Engineer: How does an antibody grip a mostly helical patch where greasy side chains lie among charged ones? That is the problem posed by this SiaC family regulatory phosphoprotein domain-containing protein from Bacteroidota.

The target: MELISLESTKKTPNVLLDPSGKIRIGGRSIPEDASKFYDNILNWVLDYCHTPSDSTIVDIELEYFNSGSAKFVMQILRELSELLTEGKDLKVNWYYEEGDDDILERGEYYSSILDLEINFIETD

The starting Fv, numbered sequentially along each chain: VH: EVQLVQSGAEVKKPGSSVKVSCKASGGTFSNYLISWVRQAPGQGLEWMGVILLLRGKANYAQKFQGRVTITADESTSTAYMELSSLRSEDTAVYYCARQPFPGLTTDDIGYWGQGTLVTVSS VL: NFMLTQPHSVSESPGKTVTISCTRSSGIIDSDPLQWYQQRPGSAPTTVIYDGSNRPSGVPDRFSGSIDSSSNSASLTISGLKTEDEADYYCQSDDLRLIGMVFGGGTKLTVL

Folding the sequences together gives this model.
Amino acid sequence: MELISLESTKKTPNVLLDPSGKIRIGGRSIPEDASKFYDNILNWVLDYCHTPSDSTIVDIELEYFNSGSAKFVMQILRELSELLTEGKDLKVNWYYEEGDDDILERGEYYSSILDLEINFIETD
Amino acid sequence: EVQLVQSGAEVKKPGSSVKVSCKASGGTFSNYLISWVRQAPGQGLEWMGVILLLRGKANYAQKFQGRVTITADESTSTAYMELSSLRSEDTAVYYCARQPFPGLTTDDIGYWGQGTLVTVSS
Amino acid sequence: NFMLTQPHSVSESPGKTVTISCTRSSGIIDSDPLQWYQQRPGSAPTTVIYDGSNRPSGVPDRFSGSIDSSSNSASLTISGLKTEDEADYYCQSDDLRLIGMVFGGGTKLTVL
């Protein structure tokens, strides 16, 4: 599997997909066609989960994301959560700015729906 | 196809409670949100609360906090809404509605039960 | 908490096009999935649009939904109006933070 690194745009987040077990999505995610942006990312995650590293770290550093992006963030986290049922280590870190209840509560929503432990990390 | 079948109409006295059932079939019960929505005669739709079937956890609209209890029984694929301390203004049709959960379900379409008329009169 | 505002009523002639608006009071309308429901008298609501612009199977393609970020609003557009389209129409947004639903006040569509 290849390492994928995408730079952010005004409408799309930066993304790191590292087959050694590091996944990062950060910035603003407001694509007009979320499936066009996220389909390749989701496919990479699916392929990664076939032969994953023993330990996977996921960093979600989204400042804002629209409803289309929210669907794909859910799908990505759901697929990665299956690593736990297969006995692999998974650590999900969800970053939010101090006072940003919207981003924090969205992360708590995913944690509750997926029954997935998420580490919530406050930033300035 | 997903179907939601609710319990029959009820006539209640003020101060009593009502418990409406909503039985789901044709889908995976645990993959949905079940919301309860009411509609007074000639009025719009008013959200009351939701249960997350996957976790069995409920959230309530502030207006109904303390009077409404939403539960589910996975073994029978049935959600329940209980409204206590009934008043005449609680006379309404009560709907259950299945919401898909974006990113978990293959079907993103909401389905509604047929509705349950609850009449509160002395 | 945010509100969704719809016109109380709209009317139009058969064969014409009508647009029903749904304006979100706070926050960004594209933050949460948005649905449109049709309700005929004495019947439960049925979904005609989900997630802004998608049609369930069996809903005619003369029904369309759109999101306008600049006005923070959604629209339901019905072209080629038929008398059977006469109903109440509700917009509804999910609230992903509170895990709930927000309904607009509803719009009565009359086909003259």
């Amino acid at each position: 599997m290849e390492l994928i690194s995408l730079e952010s745009t005004k409408k799309t987040p930066n993304v790191l997909l590292d087959p050694s077990g590091k996944i990062r999505i950060g910035g603003r995610s407001i694509p007009e066609d979320a499936s066009k942006f996220y389909d390749n990312i989701l496919n990479w995650v699916l392929d990664y989960c076939h032969t994953p590293s023993d330990s996977t770290i996921v960093d979600i550093e989204l400042e804002y994301f629209n409803s289309g992006s929210a669907k794909f963030v859910m799908q990505i986290l759901r697929e990665l959560s299956e690593l736990l049922t297969e006995g692999k280590d998974l650590k999900v870190n969800w970053y939010y700015e101090e006072g940003d209840d919207d981003i924090l509560e969205r992360g708590e929503y995913y944690s509750s729906i997926l029954d997935l432990e998420i580490n919530f990390i406050e930033t300035d | 196809e997903v179907q939601l079948v609710q319990s029959g109409a009820e006539v209640k006295k003020p101060g009593s409670s009502v418990k409406v059932s909503c039985k789901a079939s044709g889908g995976t019960f645990s993959n949905y949100l079940i919301s309860w929505v009411r509609q007074a005669p000639g009025q719009g739709l008013e959200w009351m609360g939701v249960i997350l079937l996957l976790r069995g956890k409920a959230n309530y609209a502030q207006k109904f906090q303390g009077r409404v209890t939403i539960t589910a029984d996975e073994s029978t694929s049935t959600a329940y809404m209980e409204l206590s301390s009934l008043r005449s203004e609680d006379t309404a049709v009560y709907y259950c509605a299945r919401q898909p959960f974006p990113g978990l379900t293959t079907d993103d379409i909401g389905y509604w039960g047929q509705g349950t008329l609850v009449t509160v009169s002395s | 908490n945010f509100m969704l505002t719809q016109p109380h009523s709209v009317s139009e002639s058969p064969g014409k096009t009508v647009t029903i608006s749904c304006t979100r009071s706070s926050g960004i309308i594209d933050s949460d999935p948005l649905q449109w429901y049709q309700q005929r008298p004495g019947s439960a609501p049925t979904t005609v649009i989900y997630d802004g612009s998608n049609r369930p199977s069996g809903v005619p393609d003369r029904f369309s939904g759109s999101i306008d970020s600049s006005s923070n609003s959604a629209s339901l557009t019905i072209s080629g109006l038929k008398t059977e389209d006469e109903a109440d129409y509700y917009c509804q947004s999910d609230d992903l933070r509170l895990i709930g639903m927000v309904f607009g006040g509803g719009t009565k569509l009359t086909v003259l």

Analyst: It has to cover the nonpolar surface without stranding the charges. Every structure and binding outcome here is computed, not measured.

Engineer: Heavy G103, in CDR-H3, hydrogen-bonds through its backbone to target R78. Would a G103W variant lose grip?

Analyst: Yes, its predicted grip loosens greatly. No reliable pose emerges, so I can only infer that the loop lacks room for an indole or needs glycine's flexibility.

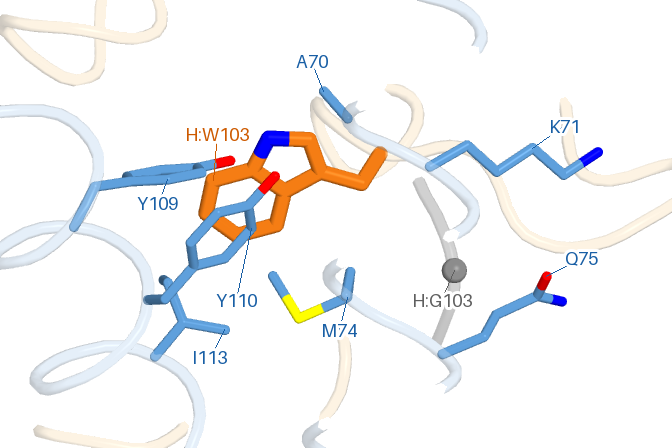
Heavy G103W laid onto the earlier pose, with the old residue gray, the new one orange, and target residues including K71, M74 and Q75 blue. Here and below, any dashes link polar atoms that lie close in one sampled model; the text counts only contacts that most of the models share.

Engineer: Light S31, in CDR-L1, hydrogen-bonds to target Y64 and, through its backbone, to R106. What does S31Y do to binding?

Analyst: It weakens predicted binding and leaves the pose uncertain. Tyrosine probably cannot put its hydroxyl where serine does.

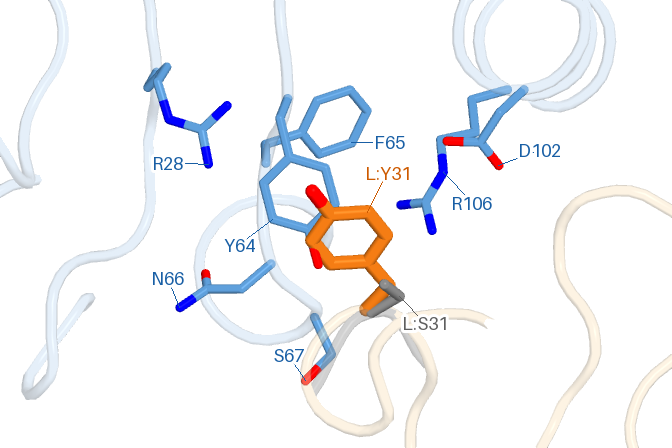
Light S31Y laid onto the earlier pose, near target Y64 and R106.

Engineer: Back at heavy G103 and its bond to target R78, is there any penalty from G103Q?

Analyst: Yes, a large predicted penalty, with no dependable pose. Polar and aromatic replacements both suffer, suggesting that glycine's size or backbone freedom matters.

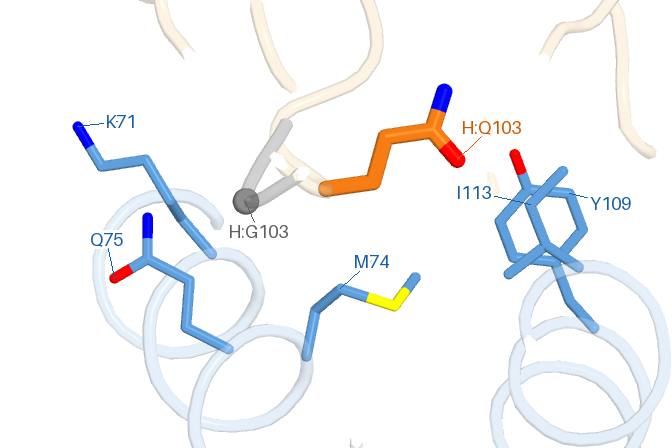
Heavy G103Q beside target K71, M74 and Q75.

Engineer: Heavy F101, in CDR-H3, rests against target Y109 and I113. Would F101W loosen the hold?

Analyst: Yes, the modelled hold is far looser. The pose is too uncertain to read, but the larger ring may overfill the space.

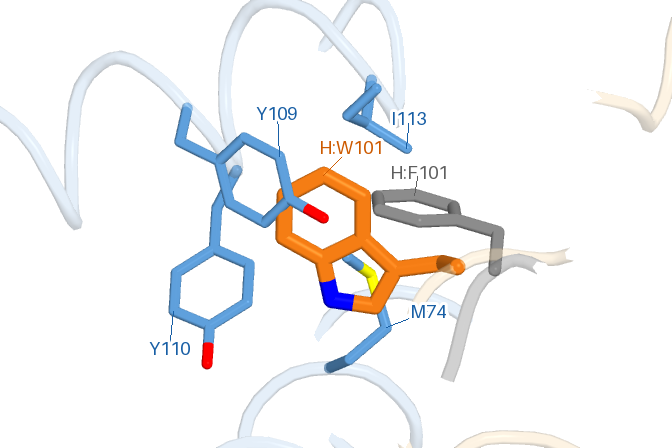
Heavy F101W laid onto the earlier pose, near target Y109 and I113.

Engineer: Light I28, in CDR-L1, leans on target Y64, while light D94, in CDR-L3, has no steady contact. What does I28S/D94L do?

Analyst: It strengthens predicted binding, and this variant replaces the start as our reference. Light S28 hydrogen-bonds to Y64, while L94 has no steady partner. Heavy P102 now meets target K71, and light R97 gains contact with target Y109 as light L96 loses it. The new bond or the removed charge may help, but neither edit is isolated.

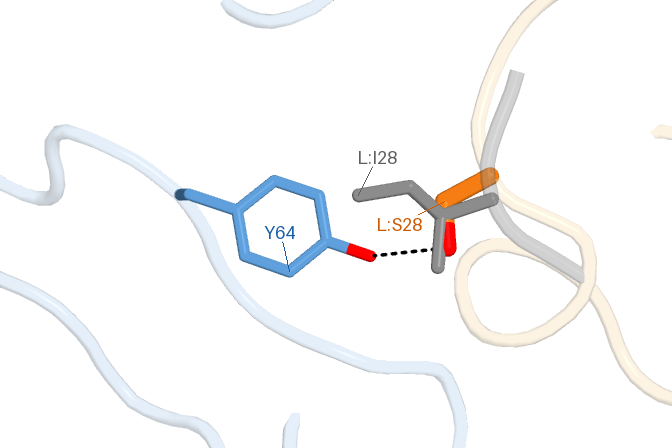
Light I28S beside target Y64.

Engineer: Light D30, in CDR-L1, touches and hydrogen-bonds to target N66, and its backbone bonds to S67. Any penalty from D30S?

Analyst: Yes, a predicted penalty. The S67 bonds survive, but the N66 contacts go. Light R97 also leaves target Y109 and light I99 leaves I113, though light L96 returns to Y109. Serine may be too short for N66.

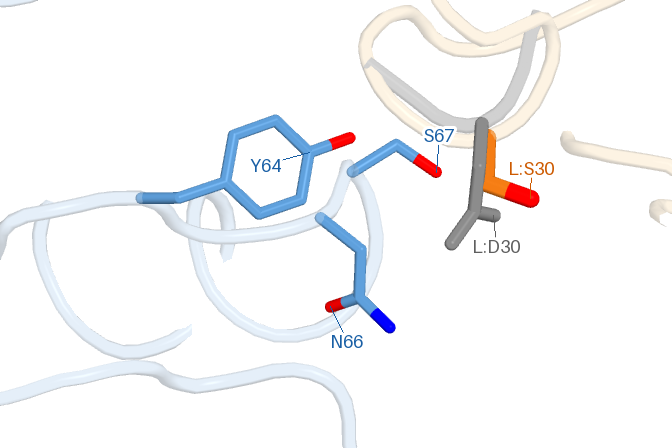
Light D30S with target Y64, N66 and S67.

Engineer: If that same neighbor of target N66 and S67 changes by light D30E, does the antibody lose grip?

Analyst: Yes, its computed grip loosens. Again the S67 bonds stay, the N66 contacts vanish, and light R97 leaves target Y109. Since glutamate keeps the charge, aspartate's particular shape seems to matter.

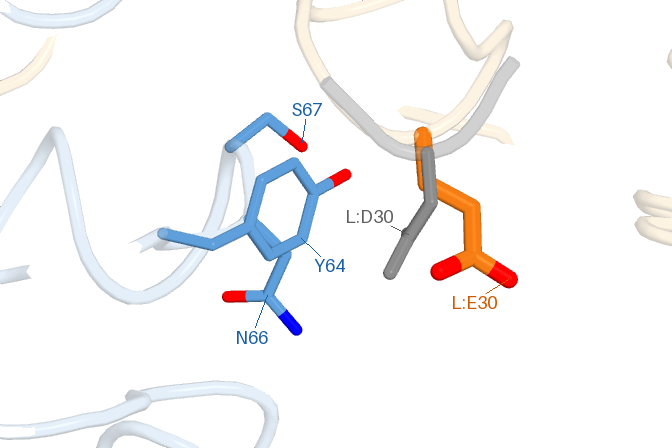
Light D30E with target Y64, N66 and S67.

Engineer: Heavy P102, in CDR-H3, sits against target K71. What does P102N do to binding?

Analyst: It sharply weakens predicted binding, with no trustworthy pose. Proline restricts the backbone, so it may hold this loop in shape.

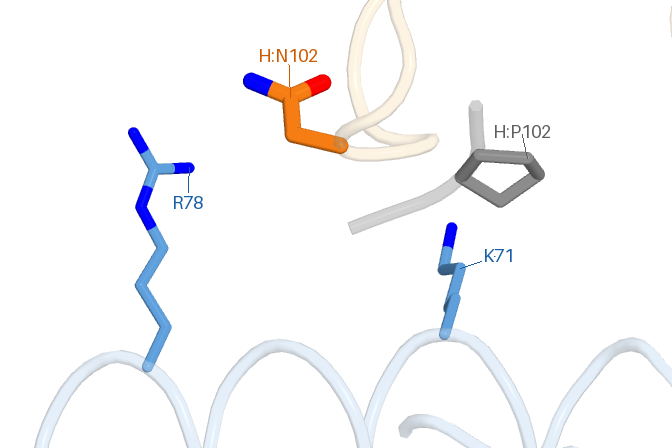
Heavy P102N laid onto the earlier pose, near target K71 and R78.

Engineer: Heavy L52, in CDR-H2, presses on target I113. Any penalty from L52I?

Analyst: None; it's a predicted bonus, and the edit joins the reference. Heavy I52 only grazes I113. On the light chain, S28 settles against target Y64, D51 bonds to target S67, and L96 meets target E105, while D30 loses two hydrogen bonds and P33 leaves target S67. The local contact doesn't explain the gain; perhaps the whole Fv sits differently.

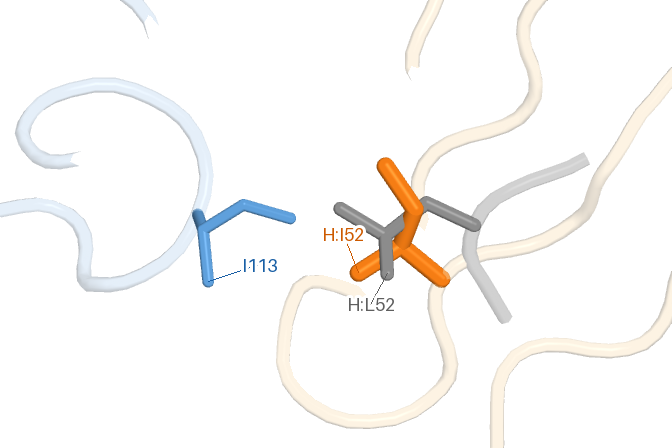
Heavy L52I beside target I113.

Engineer: Light L96, in CDR-L3, lies across target E105, R106 and Y109. Would an L96K variant lose grip?

Analyst: Yes, its grip is expected to loosen. Lysine forms a salt bridge with target D102 but lies against the positive R106. Two other bridges disappear, heavy D108 to target K71 and light D32 to R106. Repulsion and those losses plausibly outweigh the new pair.

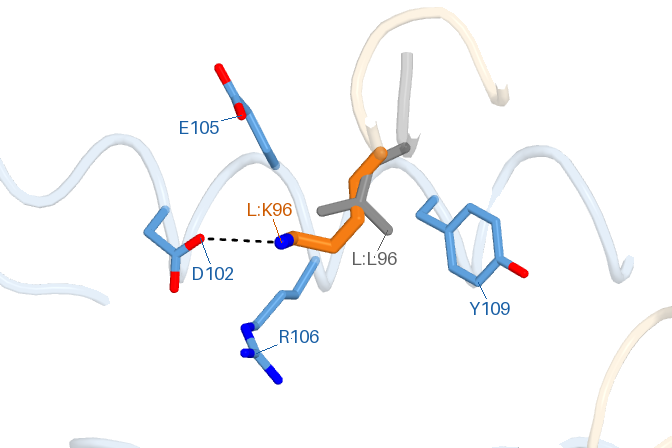
Light L96K among target D102, E105, R106 and Y109.

Engineer: Light S31 bonds to target Y64 and R106, and light L94 by now rests on target Y109. What does S31P/L94P do?

Analyst: It weakens modelled binding. Light P31 merely brushes target F65, S67 and R106, and light P94 has no steady contact. Light S28 loses target Y64, while light D30 trades a backbone bond to S67 for a bond to Y64. Either proline could distort its loop, so the blame can't be assigned.

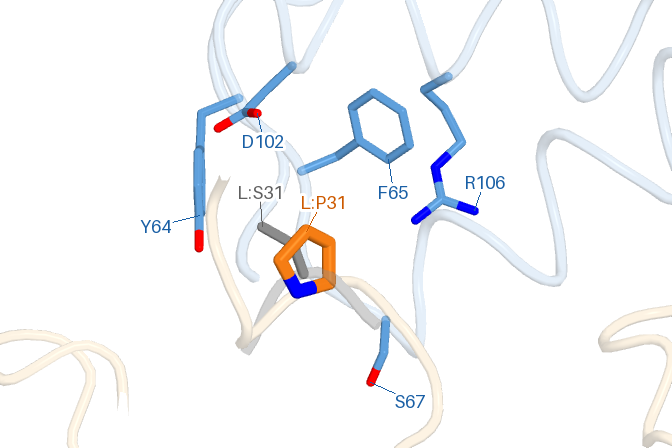
Light S31P with target Y64, F65, S67 and R106.

Engineer: Any penalty from light L94N alone, replacing the leucine on target Y109?

Analyst: Yes, a large computed penalty. Asparagine hardly reaches Y109, and light D51 loses its bond to target S67, although heavy R55 gains contact with target S112 and light P33 with S67. The ring probably prefers a nonpolar neighbor here.

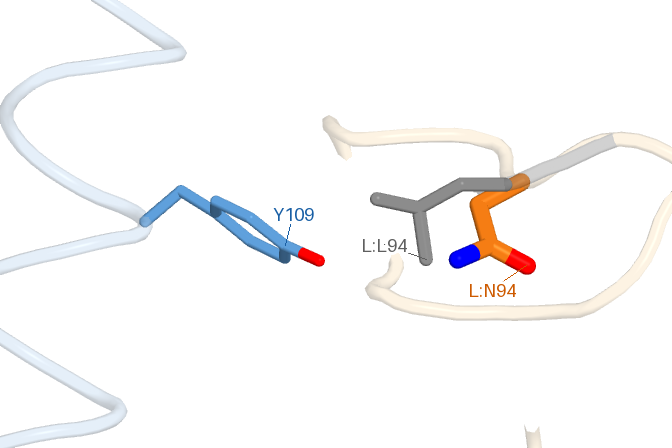
Light L94N beside target Y109.

Engineer: Heavy F101 still lies against target Y109 and I113. Would F101I cost grip?

Analyst: No, the predicted grip tightens greatly, making this the reference. Heavy I101 keeps only I113, and light L96 leaves target E105, so the contacts don't explain the gain. Given tryptophan's result, a smaller hydrophobic side chain may relieve crowding.

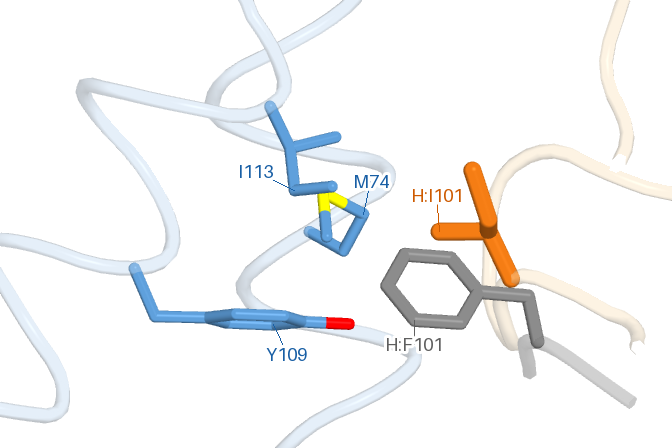
Heavy F101I with target M74, Y109 and I113.

Engineer: In this reference, light P33 of CDR-L1 touches target S67. What does P33H do to binding?

Analyst: Nothing notable; predicted binding holds steady, and the reference keeps proline. Histidine hydrogen-bonds to target Y109, light S31 bonds to S67, and light D51 pairs with target K71. However, light S28 loses target Y64 and light R24 nears the like-charged target R106. Gains and losses may cancel.

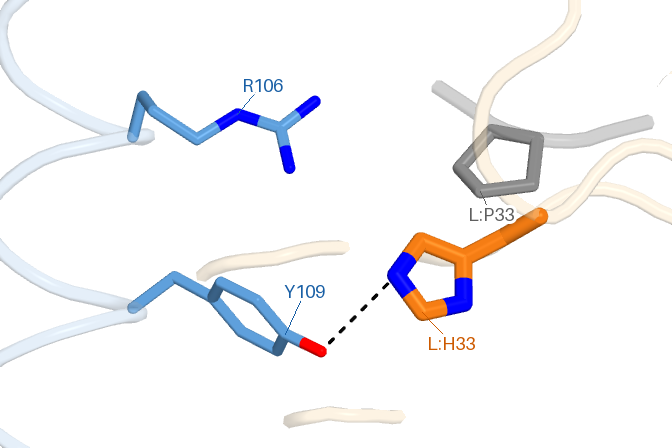
Light P33H near target R106 and Y109, with the old binder laid onto the new pose.

Engineer: Which design ranks highest overall?

Analyst: The one with heavy L52I/F101I and light I28S/D94L. It is predicted to bind far better than the start, with a confidently modelled interface.

Its sequence: VH: EVQLVQSGAEVKKPGSSVKVSCKASGGTFSNYLISWVRQAPGQGLEWMGVIILLRGKANYAQKFQGRVTITADESTSTAYMELSSLRSEDTAVYYCARQPIPGLTTDDIGYWGQGTLVTVSS VL: NFMLTQPHSVSESPGKTVTISCTRSSGSIDSDPLQWYQQRPGSAPTTVIYDGSNRPSGVPDRFSGSIDSSSNSASLTISGLKTEDEADYYCQSLDLRLIGMVFGGGTKLTVL

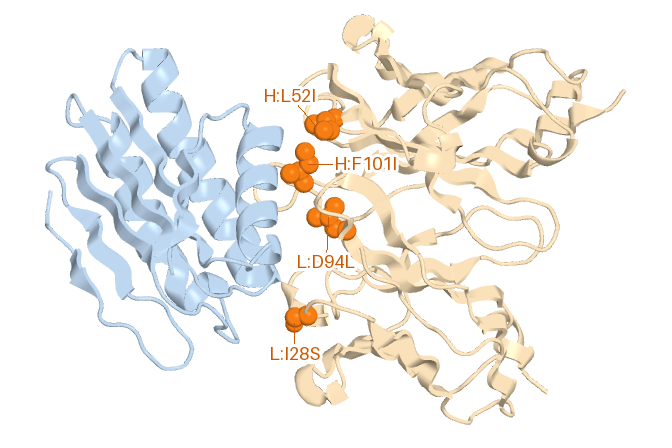
The final complex, with the target pale blue, the binder pale orange, and side chains that differ from the start as orange spheres.

Engineer: So what does this target want from a binder?

Analyst: The predictions favor aliphatic side chains over its nonpolar surface: heavy I101 on target I113, heavy L104 on target M74, R78 and L114, and light L94, L96 and I99 around target Y109. They also prefer isoleucine to leucine at heavy 52. Salt bridges pair heavy R55, heavy D108 and light D32 with target D115, K71 and R106 respectively, though no trial edits them. Near target Y64 and S67, the favored design has small polar residues, with serines at light 28 and 31 and aspartate at light 30.

The predictions argue for keeping heavy P102 and G103, and for avoiding large rings at heavy 101 or light 31, asparagine at light 94, and lysine at light 96 beside target R106.